The surface that this nanobody covers, on a cupin type-2 domain protein from Rhodobacterales, combines a loop rich in aromatic and small residues with the side chains of neighbouring strands and the start of the chain. All structures and binding outcomes described here come from prediction, and none from measurement.

The target sequence: MSDYVPAEVTVFADDDRVRVTRFRFPPRGETGWHVHAHAYVVTPTVGGVLTMVDAEGNATEHTLTTGEAYYRPSGVAHNVVNLSDAVVEFVETEIK

The starting nanobody: EVQLVESGGGLVQAGGSLRLSCVASGIIVSDHILAWYRQPPGNERDWVATINGDLTVYADSVKGRFTVSRDNAKNTLYLQMNSLEPEDTATYYCWDFYDQIWGQGTLVTVSS

Residues are numbered sequentially along each chain, without an antibody numbering scheme. At the outset, the binder's CDR3 meets the target's strands and the loop residues T31 to H34, its CDR2 lies along target V35 and A37, and its framework residues Y37 and W47 rest against target W33. Each candidate is built from the working design, the best so far, and compared with it. Replacements always refer to the binder.

The first candidate, W95L, replaces a CDR3 tryptophan that lies against target T31 and G32. The predicted outcome is a large loss of affinity, with no reliable placement of the binder. Glycine leaves the target backbone exposed, and a flat indole probably covers it better than a branched leucine can.

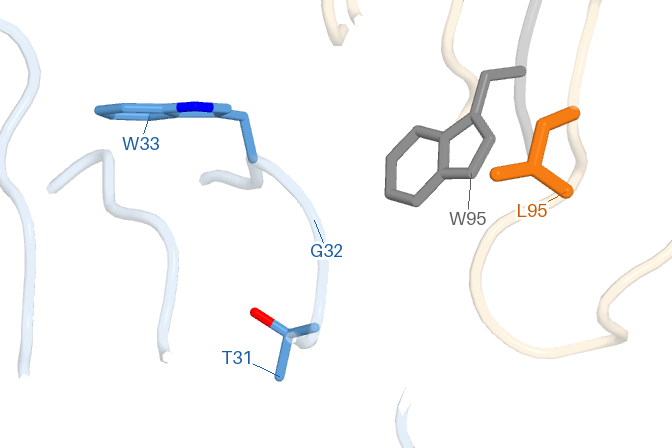
W95L beside target T31, G32 and W33, with the old side chain gray, the new one orange and target residues blue. The close-ups each come from a single predicted structure, whose polar contacts are dashed; the text goes by what most predictions agree on, which may be fewer bonds.

F97L+Y98H+D99N alters the middle of CDR3. F97 contacts target F23, T31 and H34; Y98 lies on target V11 and R19 and hydrogen-bonds to R19 and E94; D99 has no stable partner. The model estimates that binding is greatly diminished. No dependable complex forms, and the loss cannot be assigned to any one replacement.

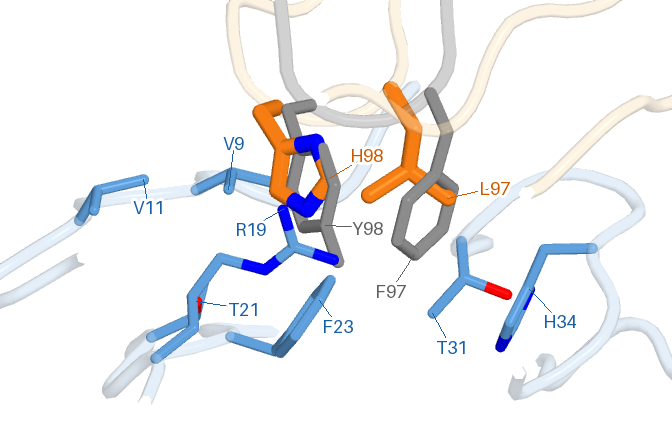
F97L and Y98H near target V11, R19, F23, T31 and H34.

D31E lengthens a CDR1 acid that only grazes target R19. Its effect on modelled binding is essentially nothing. The glutamate also just brushes R19, so the extra reach apparently buys no firm salt bridge, and D31 stays.

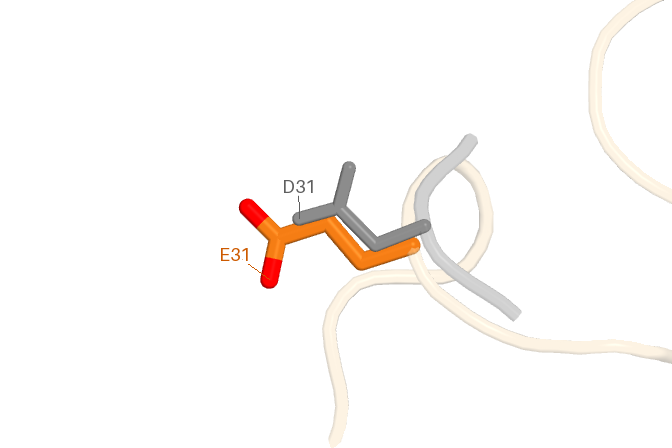
D31E, with no target residue near enough to be drawn.

L55I+V57A+Y98H combines the histidine at 98 with changes in CDR2, where L55 touches target V35 and A37, and V57 touches target V35 and A77. This variant is predicted to be a weaker binder than the working design. Its position on the target is uncertain, leaving no contacts to show which loop is responsible.

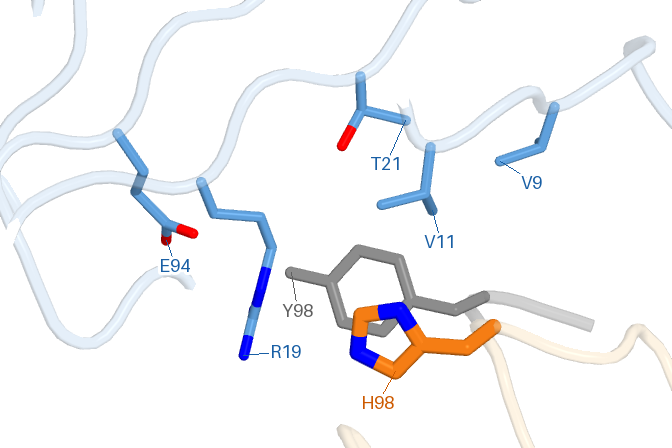
Y98H among target V11, R19, T21 and E94.

V57R+F97L+Y98N puts a long cation where valine meets target V35 and A77, and removes the CDR3 rings that face target F23 and R19. Affinity is predicted to fall steeply, and no trustworthy pose emerges. A charge beside nonpolar residues and reduced packing in CDR3 are both possible costs.

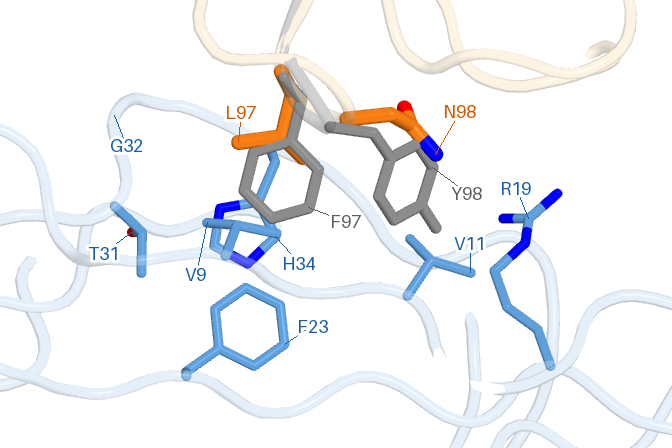
F97L and Y98N laid onto the earlier pose, near target V11, R19, F23 and H34.

L55V+F97Y+Y98H shortens the side chain on target V35 and A37, adds a hydroxyl to the ring beside target F23, and shrinks the ring on target R19. The model estimates much weaker binding. It cannot settle on a complex, so the individual effects remain unknown.

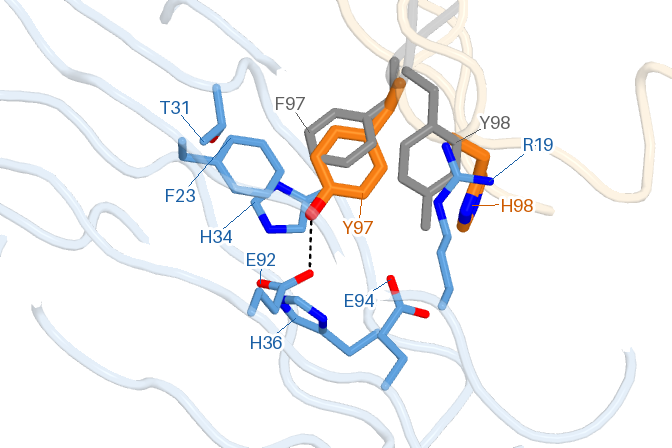
F97Y and Y98H near target R19, F23, H34, H36 and E92.

N52E+V57I+F97Y replaces an asparagine that hydrogen-bonds to the backbone of target V35, and enlarges the residues against target A77 and F23. Predicted binding is sharply reduced, with no convincing pose. Both candidates with Y97 fare badly, which may mean that the site has little room for a hydroxyl, although neither tests it alone.

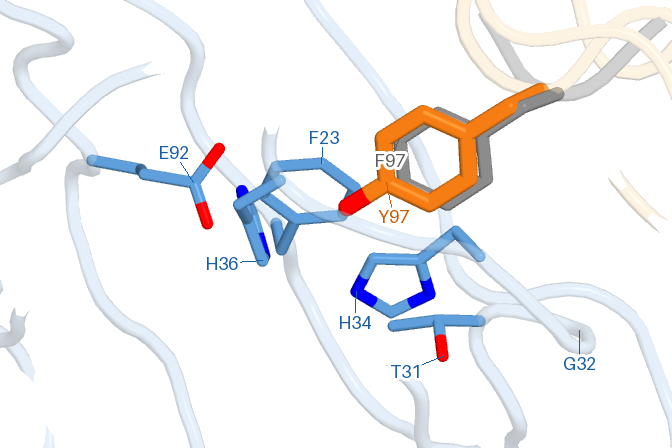
F97Y beside target F23, T31, H34 and E92.

L55I+F97L+Y98P moves the branch of the side chain on target V35 and A37, and replaces the aromatics facing target F23 and R19. The variant is predicted to be a far weaker binder and finds no reliable position. Proline lacks a backbone NH and restricts the chain, so it may distort CDR3.

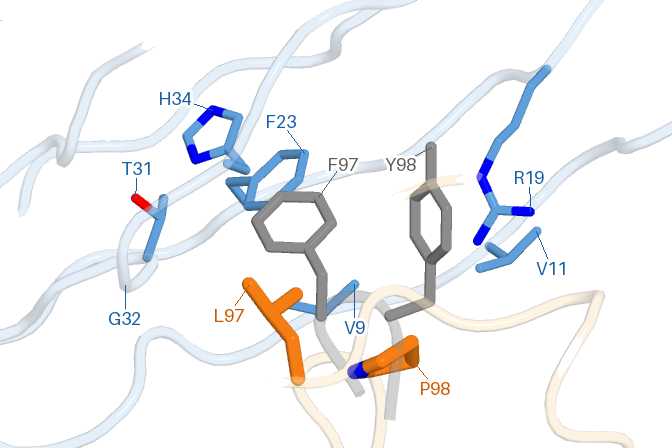
F97L and Y98P near target V11, R19, F23 and H34.

D31Y+T50Y+F97I introduces large rings where D31 skims target R19 and T50 skims target W33 to V35, while isoleucine takes over the position against target F23. The predicted outcome is a large loss of affinity. No clear pose survives; crowding at position 50, close to the target loop, is one plausible cause.

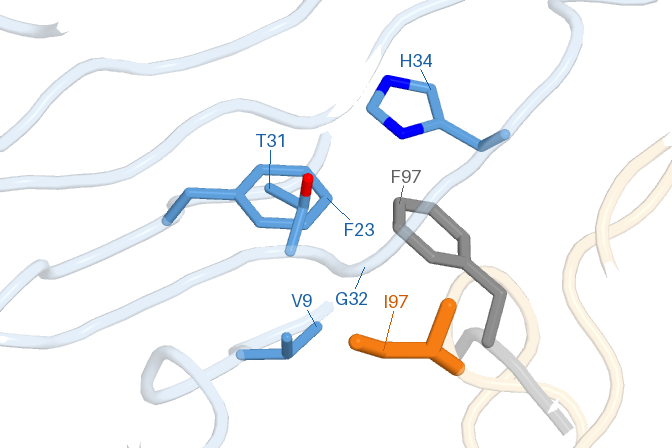
F97I near target F23, T31, G32 and H34.

Y98F removes only the hydroxyl from the tyrosine that hydrogen-bonds to target R19 and E94. The model estimates about the same binding, and the working design keeps Y98. Phenylalanine loses those bonds but still covers target V11 and R19 and reaches T21, while binder N52 gains contact with target A37. The bonds seem dispensable, or are offset by the added packing.

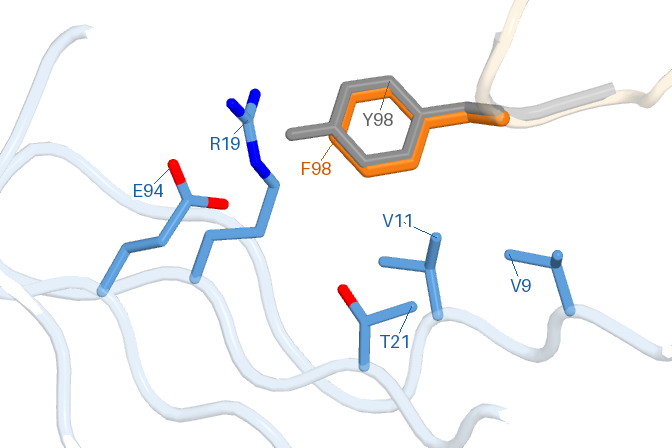
Y98F among target V11, R19, T21 and E94.

G53S+L55I+V57A is confined to CDR2, where G53 has no lasting contact and L55 and V57 flank target V35. Predicted binding improves, and this becomes the working design. I55 keeps the contacts with target V35 and A37, while S53 lightly touches target A37 and A57 lightly touches target A77. These contacts do not explain the gain. L55I+V57A fared worse alongside Y98H, so the difference lies in adding S53, keeping Y98, or both.

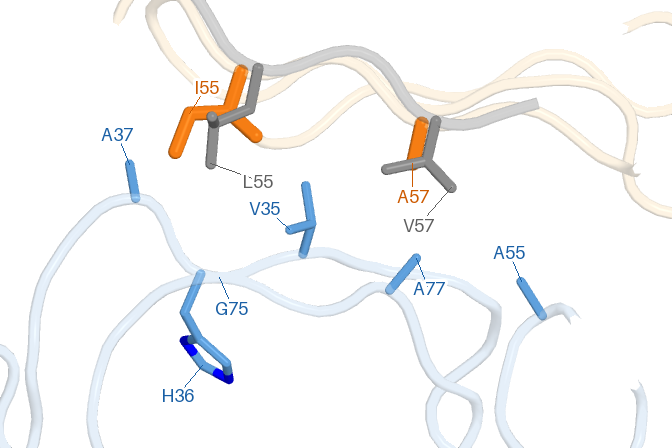
L55I and V57A near target V35, A37 and A77.

I55L+F97Q+D99N restores leucine against target V35 and A37, makes the residue against target F23 polar, and neutralises D99, which has no steady partner. This variant is expected to bind far more weakly, and its placement is unreliable. An amide may be poorly suited to the partly aromatic site around position 97.

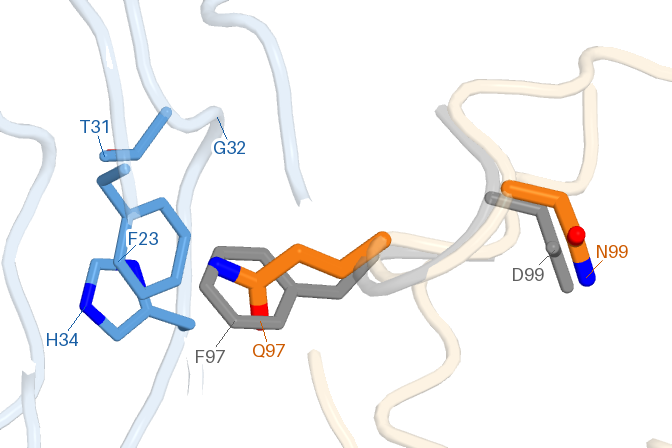
F97Q and D99N, with target F23, T31, G32 and H34.

T50I+N52P+I55T alters the edge along the target loop. In the working design, T50 hydrogen-bonds to the backbone of target W33 and touches H34, N52 bonds to the backbone of target V35, and I55 covers target V35 and A37. Affinity is predicted to drop heavily, with no credible complex. Neither isoleucine nor proline offers a polar side chain, and threonine gives less nonpolar cover, so several losses may add up.

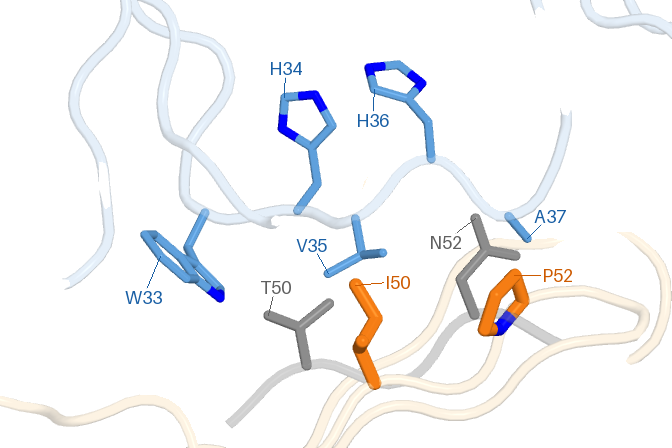
T50I and N52P along target W33 to A37.

H32S+F97L+Y98H changes a CDR1 histidine with no steady target contact, together with the rings facing target F23 and R19. The model estimates greatly boosted binding, and all three replacements enter the working design. L97 retains target F23, T31 and H34. H98 lies on target V11, R19 and T21 and hydrogen-bonds to R19, while S32 has no stable partner. Binder T50 gains target V35 and N52 gains target A37, although binder E44 comes near the like-charged target D3.

The smaller side chains may let the binder seat more closely. Yet the same CDR3 pair did poorly with D99N, H32 and the original CDR2, so its value apparently depends on the surrounding sequence.

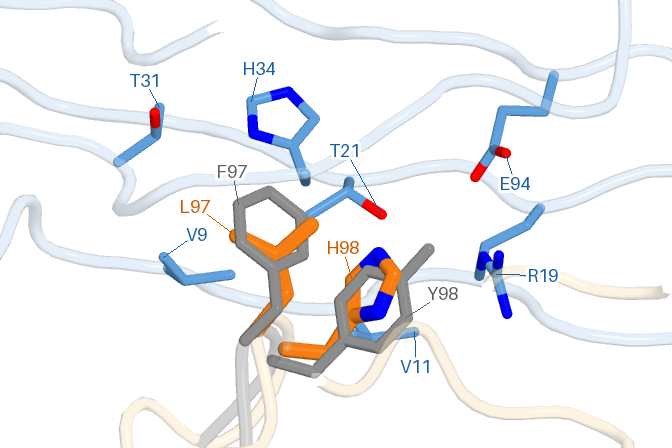
F97L and Y98H among target V11, R19, T21, T31 and H34.

N52D puts a charge on the residue that bonds to the backbone of target V35 and touches V35 and A37. Modelled binding improves, and D52 is carried forward. The hydrogen bond moves to the backbone of target A37, and both D52 and binder I33 now contact target H36. A carboxylate is a good acceptor for a backbone NH, and the new fit seems to outweigh the nearby negative charge of target E94.

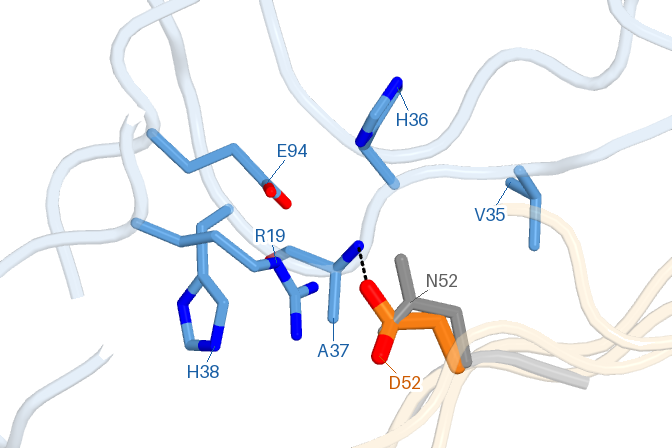
N52D beside target V35, H36, A37 and E94.

D52Y exchanges that aspartate, which lies along target V35 to A37, for a bulky ring. The variant is predicted to be a much weaker binder. Tyrosine reaches target H38 and hydrogen-bonds to E94, and binder W47 and T50 also gain contacts. However, the bond to the A37 backbone disappears, binder I33 loses target H36, and L97 loses target T31. The ring probably shifts the binder out of its closer fit.

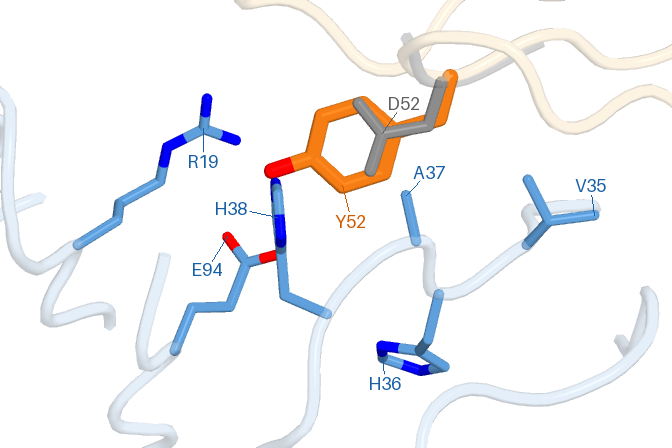
D52Y beside target V35 to H38 and E94.

W95S strips the indole from its place over target T31 and G32. The predicted outcome is a large loss of affinity, without a dependable pose. Leucine and serine have each been costly here as single replacements, which suggests a need for the ring's breadth.

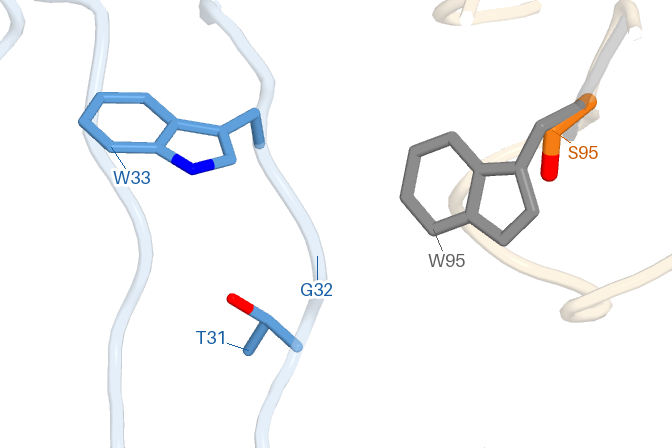
W95S laid onto the earlier pose, beside target T31, G32 and W33.

D52N+L97F+H98Y restores the starting residues at the positions facing target A37, F23 and R19. The model estimates greatly diminished binding. Y98 regains its hydrogen bonds to target R19 and E94, and N52 and T50 bond to the target backbone. But binder I33 loses target H36, T50 loses target V35, and Q100 loses target P6. Packing across the interface appears to matter more than the recovered bonds, and S32, still present, does not preserve the advantage.

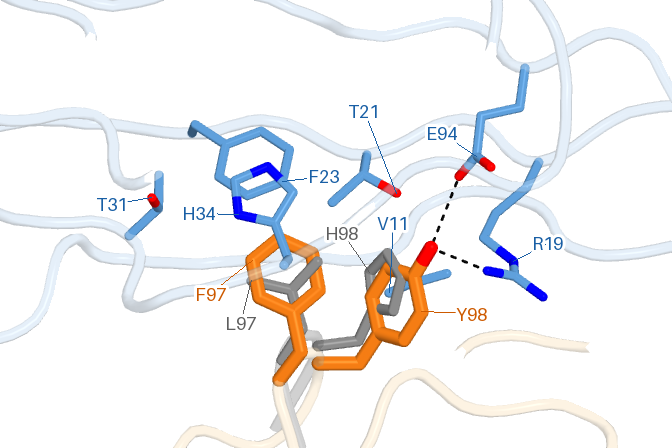
L97F and H98Y among target V11, R19, F23, H34 and E94.

A35M+T50G+H98Q enlarges an alanine that just reaches target W33, removes the side chain against target H34 and V35, and replaces the ring on target V11, R19 and T21. Predicted binding is strongly reduced, and no clear complex forms. Crowding near target W33 or lost packing at either other position could be responsible.

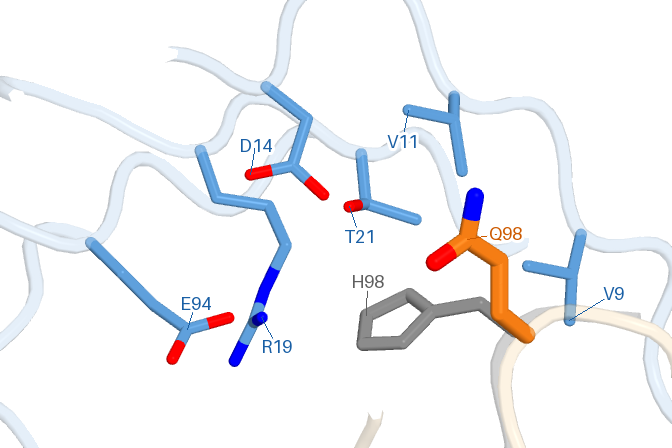
H98Q near target V11, R19, T21 and E94.

The best design overall carries H32S+N52D+G53S+L55I+V57A+F97L+Y98H. It is predicted to bind far better than the start, with a confidently modelled interface.

Its sequence: EVQLVESGGGLVQAGGSLRLSCVASGIIVSDSILAWYRQPPGNERDWVATIDSDITAYADSVKGRFTVSRDNAKNTLYLQMNSLEPEDTATYYCWDLHDQIWGQGTLVTVSS

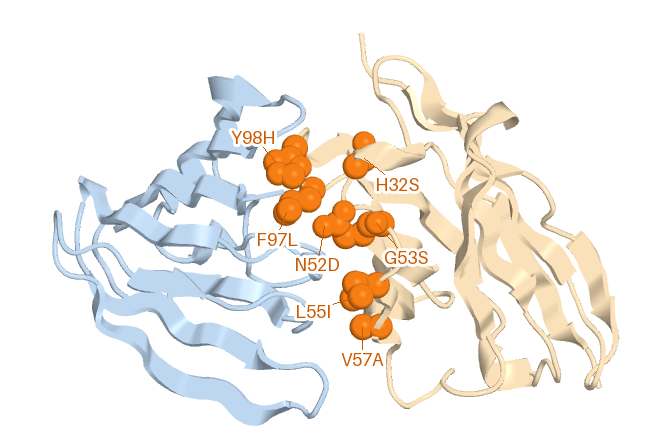
The final complex, with the target pale blue, the binder pale orange and the side chains that differ from the start as orange spheres.

The predictions favor a binder that follows the target loop from T31 to A37 closely. They favor a broad tryptophan at binder position 95 over target T31 and G32, and a short acceptor at 52, best aspartate, against the backbone of target A37. In the best combination, leucine at 97 meets target F23, T31 and H34, a compact histidine ring at 98 covers target V11, R19 and T21, and T50 and nonpolar I55 lie against target V35. Binder Y37 and W47 on target W33, I33 on target H34 and H36, and Q100 on target P6, V9 and the T31 backbone complete the core, though none was varied.

The predictions disfavor smaller side chains at 95 and a bulky ring at 52. Less certainly, because they appear only in combinations, they disfavor proline at 52 or 98, tyrosine or glutamine at 97, and the loss of threonine at 50. A hydrogen bond to target E94 is not required, and is a poor trade when it comes with lost packing along the loop.